The target is the phage head-tail adaptor from Enterobacterales.

Target sequence: MRAGALRYRIKLYRPVISRDESGTEIVTVDYVTTVWAKAEALSHRKIRTADQQPVIEVQQFTVRPRADITINWLVEHQGRFFTVRTVDRNRPDRAIITTEADVQHDRV

Starting nanobody, numbered sequentially: QLQLVESGGGLVQAGGSMRLSCAASRNTTAYSIGWHRQAPGKQRELVAKIIIDVPRYADSVKGRFTISRDNTKNTVYLQMNSLKVEDTAVYYCAARNLITGETYWGQGTQVTVSS

All structures and binding effects described here are predicted by computation and have not been measured in a laboratory.

Problem 1. In the binder's CDR2 loop, Ile52 rests against the target's Tyr13, Val29 and Phe81. What comes of changing isoleucine 52 to leucine?

Solution. The substitution is predicted to be neutral, so the starting design remains the running best. The binder shifts, and leucine keeps Tyr13 and Phe81 but loses Val29.

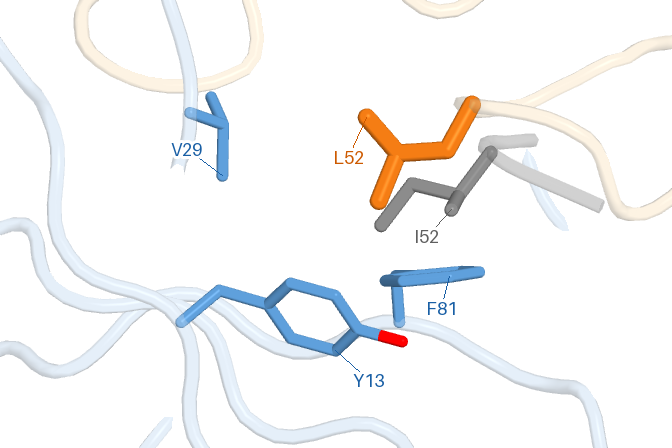
Isoleucine 52 to leucine, with the old side chain gray, the new one orange, and target Tyr13, Val29 and Phe81 blue. Throughout, dashed lines are the polar contacts of just the one model drawn; the text follows the consensus of the predictions, so the two can differ.

Problem 2. Next door in CDR2, Ile51 lies against target Phe81. How does isoleucine 51 to threonine fare?

Solution. It ranks better and becomes the running best. Threonine still touches Phe81, and binder Lys49 gains contact with target His105. A smaller, more polar side chain may suit this spot.

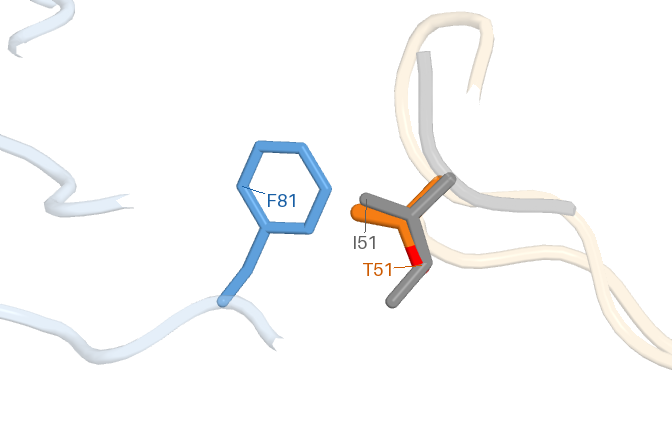
Isoleucine 51 to threonine, beside target Phe81.

Problem 3. Arg56 in CDR2 touches target Arg80, bringing positive charges together. What is the effect of arginine 56 to asparagine?

Solution. The ranking hardly moves, and arginine stays. Asparagine meets target Val108, while binder Lys49 loses its salt bridge to target Asp106, perhaps offsetting any relief from repulsion.

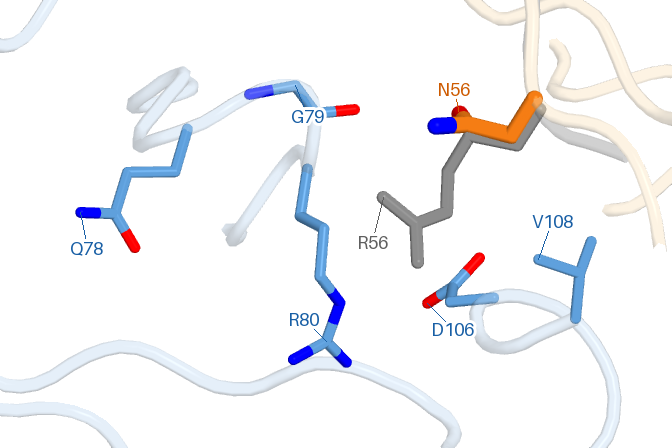
Arginine 56 to asparagine, with target Arg80, Asp106 and Val108.

Problem 4. In the binder's CDR3 loop, Thr103 only grazes target His105. Does threonine 103 to serine matter?

Solution. The designs come out about level, so threonine is kept. Serine forms a hydrogen bond to His105, which apparently adds little.

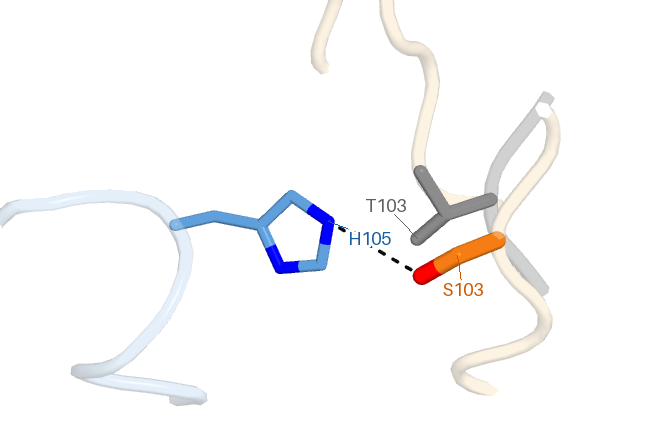
Threonine 103 to serine, near target His105.

Problem 5. In CDR3, Arg96 contacts target His105 and forms a salt bridge with Asp102. Binder Leu98 touches target Leu74 and makes a backbone hydrogen bond to Thr83. What follows from arginine 96 to histidine together with leucine 98 to tryptophan?

Solution. The pair is predicted to be neutral and is set aside. Histidine keeps both neighbours without the salt bridge, and tryptophan adds target Val29 to leucine's contacts. Binder Arg26 loses its hydrogen bond to target Glu25. Gains and losses may cancel.

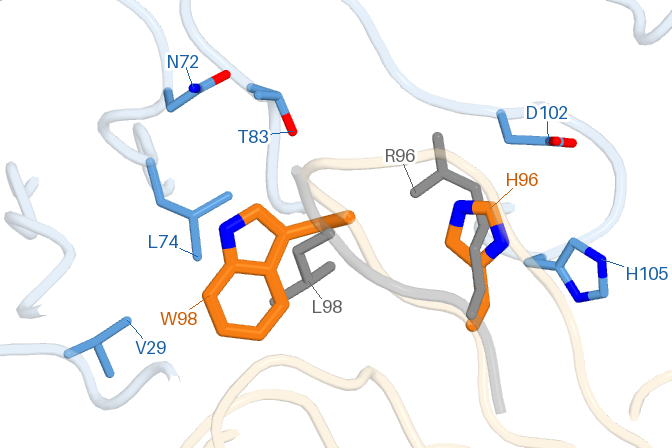
Arginine 96 to histidine and leucine 98 to tryptophan, with target Val29, Leu74, Asp102 and His105.

Problem 6. Arg26 in CDR1 donates a hydrogen bond to the backbone of target Glu25. What does arginine 26 to lysine do?

Solution. It ranks about the same and is not adopted. Lysine has no lasting target contact, suggesting that this bond is dispensable.

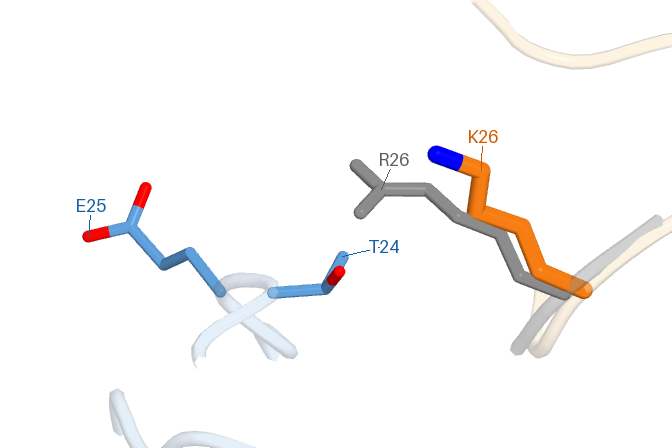
Arginine 26 to lysine, with target Thr24 and Glu25.

Problem 7. Tyr57 in CDR2 just brushes target Val108. How does tyrosine 57 to methionine compare?

Solution. The prediction is essentially unchanged, and tyrosine stays. Methionine's contact is equally faint, so the position probably contributes little.

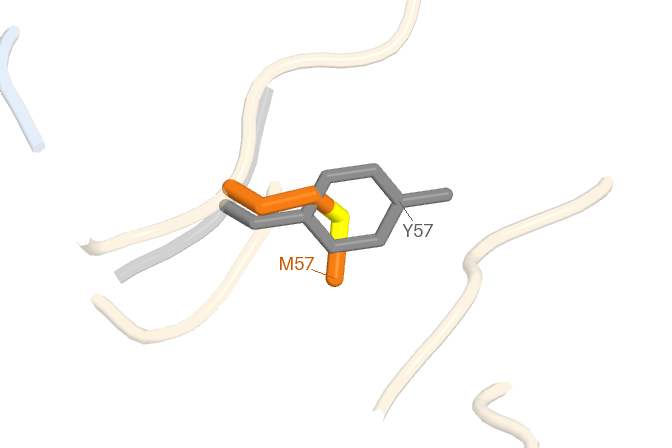
Tyrosine 57 to methionine, with no target residue close enough to be drawn.

Problem 8. In the running best, Ile52 of CDR2 touches target Tyr13 and Phe81. What happens with isoleucine 52 to phenylalanine?

Solution. This design is predicted to bind more weakly and is dropped. The ring contacts target Val29, Leu74 and Phe81 but leaves Tyr13. Binder Lys49 and Val54 lose touch with target His105 and Gly79, respectively, so the added bulk may displace neighbours.

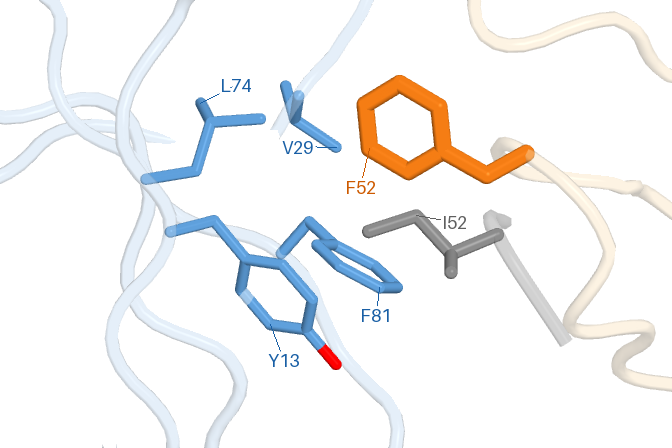
Isoleucine 52 to phenylalanine, among target Tyr13, Val29, Leu74 and Phe81.

Problem 9. Thr103 in CDR3 still skims target His105. What about threonine 103 to asparagine?

Solution. Neither design clearly leads, and the running best stands. Asparagine hydrogen-bonds to His105, and binder Arg56 to the backbone of target Asp106, while binder Arg26 loses its bond. As with serine, hydrogen bonding here brings no evident advantage.

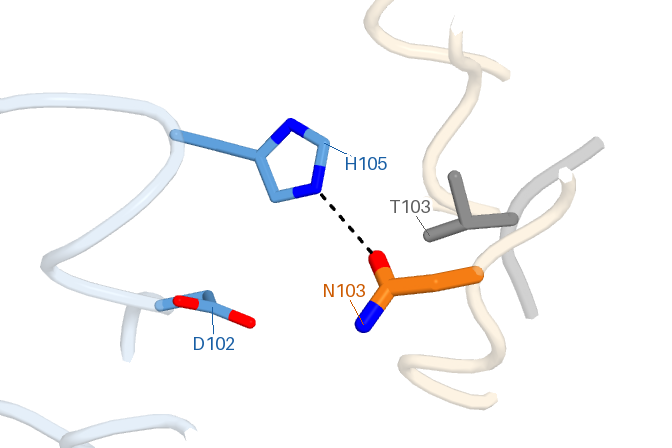
Threonine 103 to asparagine, with target Asp102 and His105.

Problem 10. Leu98 in CDR3 sits against target Leu74, with a backbone hydrogen bond to Thr83. How does leucine 98 to isoleucine rank?

Solution. It is inferior by the score, so leucine stays. Both contacts persist, but binder Arg26 and Lys49 part from target Glu25 and His105, respectively. Branching nearer the backbone may alter how the loop sits, though the local contacts do not explain the result.

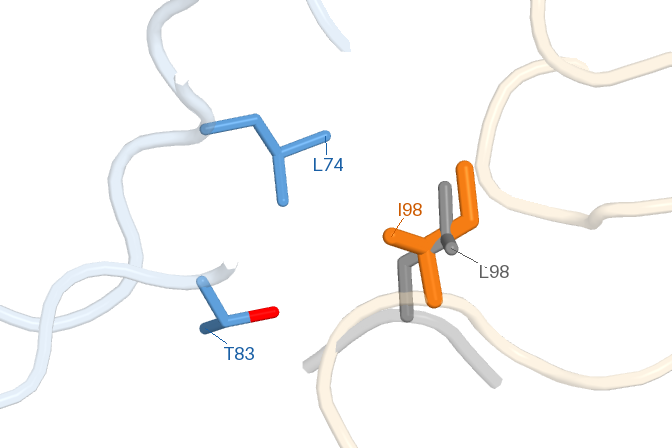
Leucine 98 to isoleucine, with target Leu74 and Thr83.

Problem 11. In CDR3, Arg96 pairs with target Asp102 and touches His105, while binder Leu98 meets target Leu74 and Thr83. What results from arginine 96 to glutamate plus leucine 98 to tyrosine?

Solution. The pair comes out behind in the prediction and is discarded. Glutamate gives up arginine's contacts and puts negative charge near Asp102. Tyrosine retains leucine's contacts and adds target Val29. Repulsion is a plausible cause, but neither substitution is tested alone.

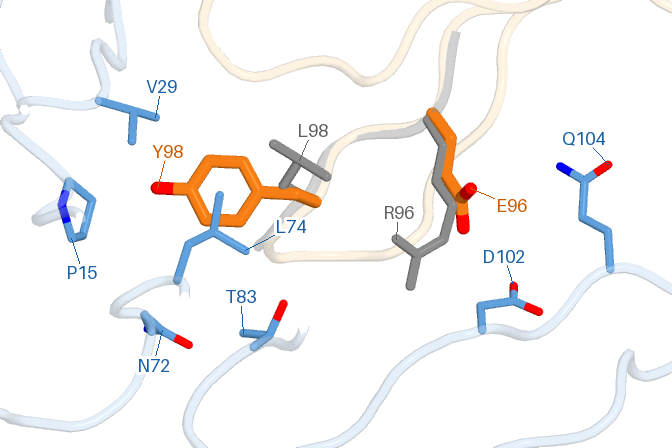
Arginine 96 to glutamate and leucine 98 to tyrosine, with target Val29, Leu74, Thr83 and Asp102.

Problem 12. In CDR2, Lys49 touches target His105 and forms a salt bridge with Asp106, while binder Thr51 meets target Phe81. What comes of lysine 49 to arginine with threonine 51 to glutamate?

Solution. The pair is superior by the score and joins the running best. Arginine contacts Asp106 and glutamate contacts Phe81. Yet they lie near like charges, target Arg80 and Asp106 respectively, and binder Arg96 loses its salt bridge. The contacts do not explain the gain, and neither substitution can be credited alone.

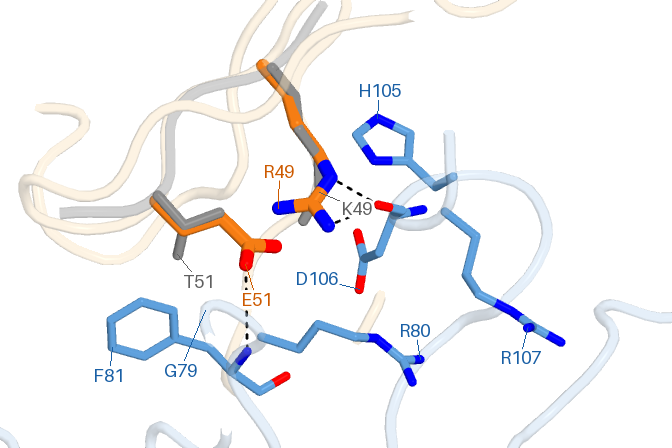
Lysine 49 to arginine and threonine 51 to glutamate, with target Arg80, Phe81, His105 and Asp106.

Problem 13. Ile52 in CDR2 now touches target Tyr13, Val29 and Phe81. How does isoleucine 52 to leucine fare in this setting?

Solution. This time it ranks worse and is rejected. Leucine keeps the same partners, and binder Thr103 gains contact with target His105, so no lost contact accounts for the drop. Compared with round 1, the altered neighbours may make side-chain shape matter more.

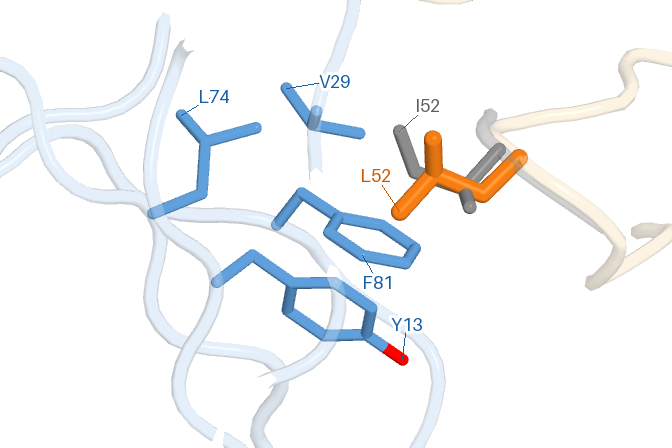
Isoleucine 52 to leucine, with target Tyr13, Val29, Leu74 and Phe81.

Problem 14. Binder Ile52 lies on that same hydrophobic patch, while Thr100 in CDR3 has no stable target partner. What about isoleucine 52 to leucine combined with threonine 100 to serine?

Solution. The combination is predicted to be deleterious, and neither is kept. Leucine holds the same contacts and serine finds no steady one. The previous round suggests that leucine could account for the decline.

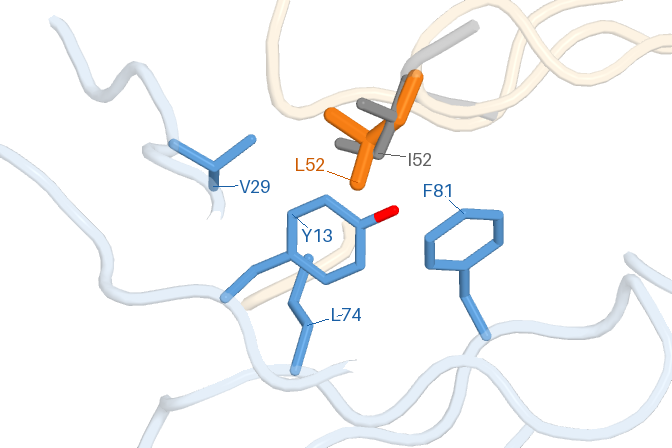
Isoleucine 52 to leucine, facing target Tyr13, Val29, Leu74 and Phe81.

Problem 15. Glu51 in CDR2 touches target Phe81 and sits near the negatively charged Asp106. What does glutamate 51 to glutamine do?

Solution. The design is predicted to bind more tightly and becomes the running best. Glutamine stays against Phe81 and hydrogen-bonds to its backbone and to Asp106. Binder Arg49 and Arg56 gain bonds to the backbones of target Gly79 and Gln78, respectively, although binder Ile52 leaves target Tyr13. The amide probably helps by replacing a repelling charge with a hydrogen-bond donor of similar size.

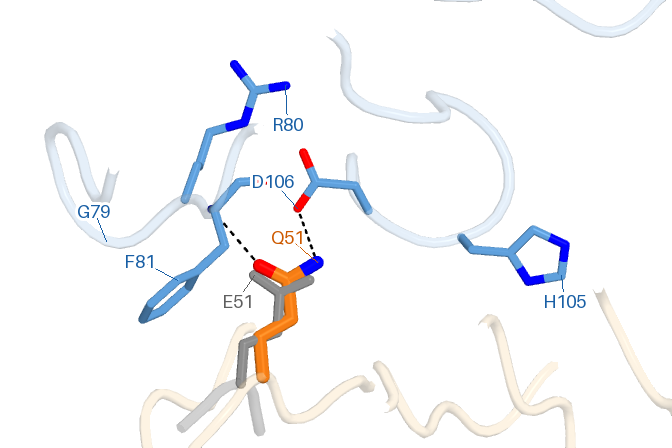
Glutamate 51 to glutamine, with target Gly79, Phe81 and Asp106.

Problem 16. Ser32 in CDR1 scarcely reaches target His105. What follows from serine 32 to glutamine?

Solution. It ranks far worse, so serine stays. Glutamine presses against His105 and hydrogen-bonds to its backbone, while binder Arg56 loses contact with target Gly79. The longer side chain may crowd the interface, though these contacts hardly explain so large a fall.

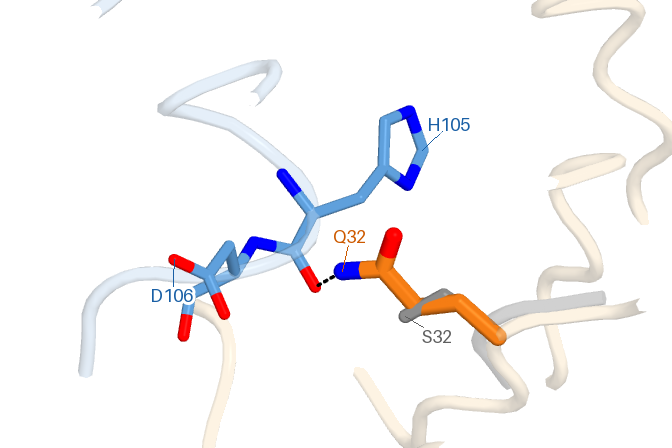
Serine 32 to glutamine, with target His105 and Asp106.

Problem 17. Tyr57 in CDR2 still makes only glancing contact with target Val108. Does tyrosine 57 to phenylalanine matter?

Solution. It is predicted to be neutral, and tyrosine remains. Phenylalanine brushes Val108 just as lightly, so the hydroxyl appears unimportant.

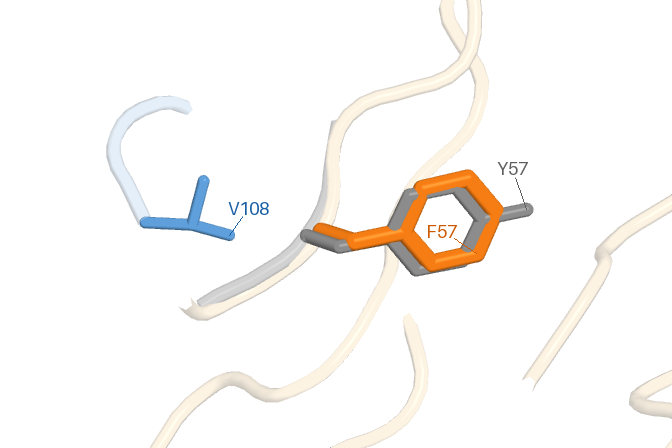
Tyrosine 57 to phenylalanine, near target Val108.

The overall best design comes from round 15 and ranks far better than the start. It carries lysine 49 to arginine and isoleucine 51 to glutamine, the latter reached by way of threonine and glutamate.

Final sequence: QLQLVESGGGLVQAGGSMRLSCAASRNTTAYSIGWHRQAPGKQRELVARIQIDVPRYADSVKGRFTISRDNTKNTVYLQMNSLKVEDTAVYYCAARNLITGETYWGQGTQVTVSS

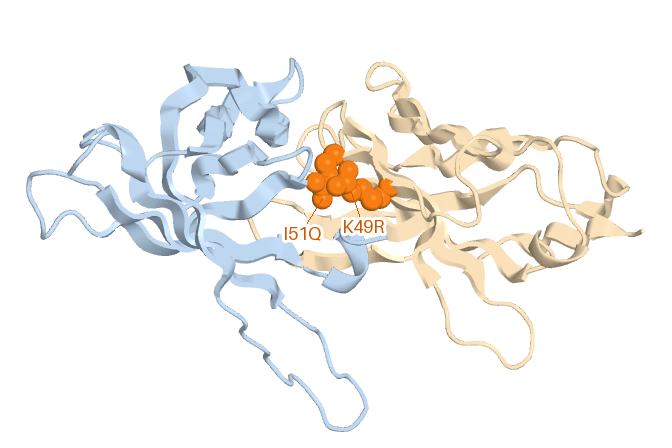
The final complex, with the target pale blue, the binder pale orange, and the changed side chains Arg49 and Gln51 as orange spheres.

For this target, the predictions favor a CDR2 that combines polar and hydrophobic contacts. Glutamine at binder position 51 lies against target Phe81 while hydrogen-bonding to its backbone and to Asp106. Arginine at 49, never tested alone, forms a salt bridge with target Asp106 in the final model. Isoleucine is the preferred residue at 52, covering target Val29 and Phe81, with binder Val54 also resting on Phe81.

In CDR3, they favor leucine at 98 against target Leu74, with binder Leu98 and Ile99 making backbone hydrogen bonds to target Thr83 and Arg85. Arginine at 96 fits beside target Asp102 and His105, although its salt bridge seems optional. Binder positions 26, 57 and 103 are indifferent to the substitutions tried.

The predictions disfavor phenylalanine at binder position 52, leucine there alongside Arg49 and Glu51, isoleucine at 98 and especially glutamine at 32. Near target Asp106 they prefer a neutral amide to an acid, and an acid facing target Asp102 is probably best avoided as well.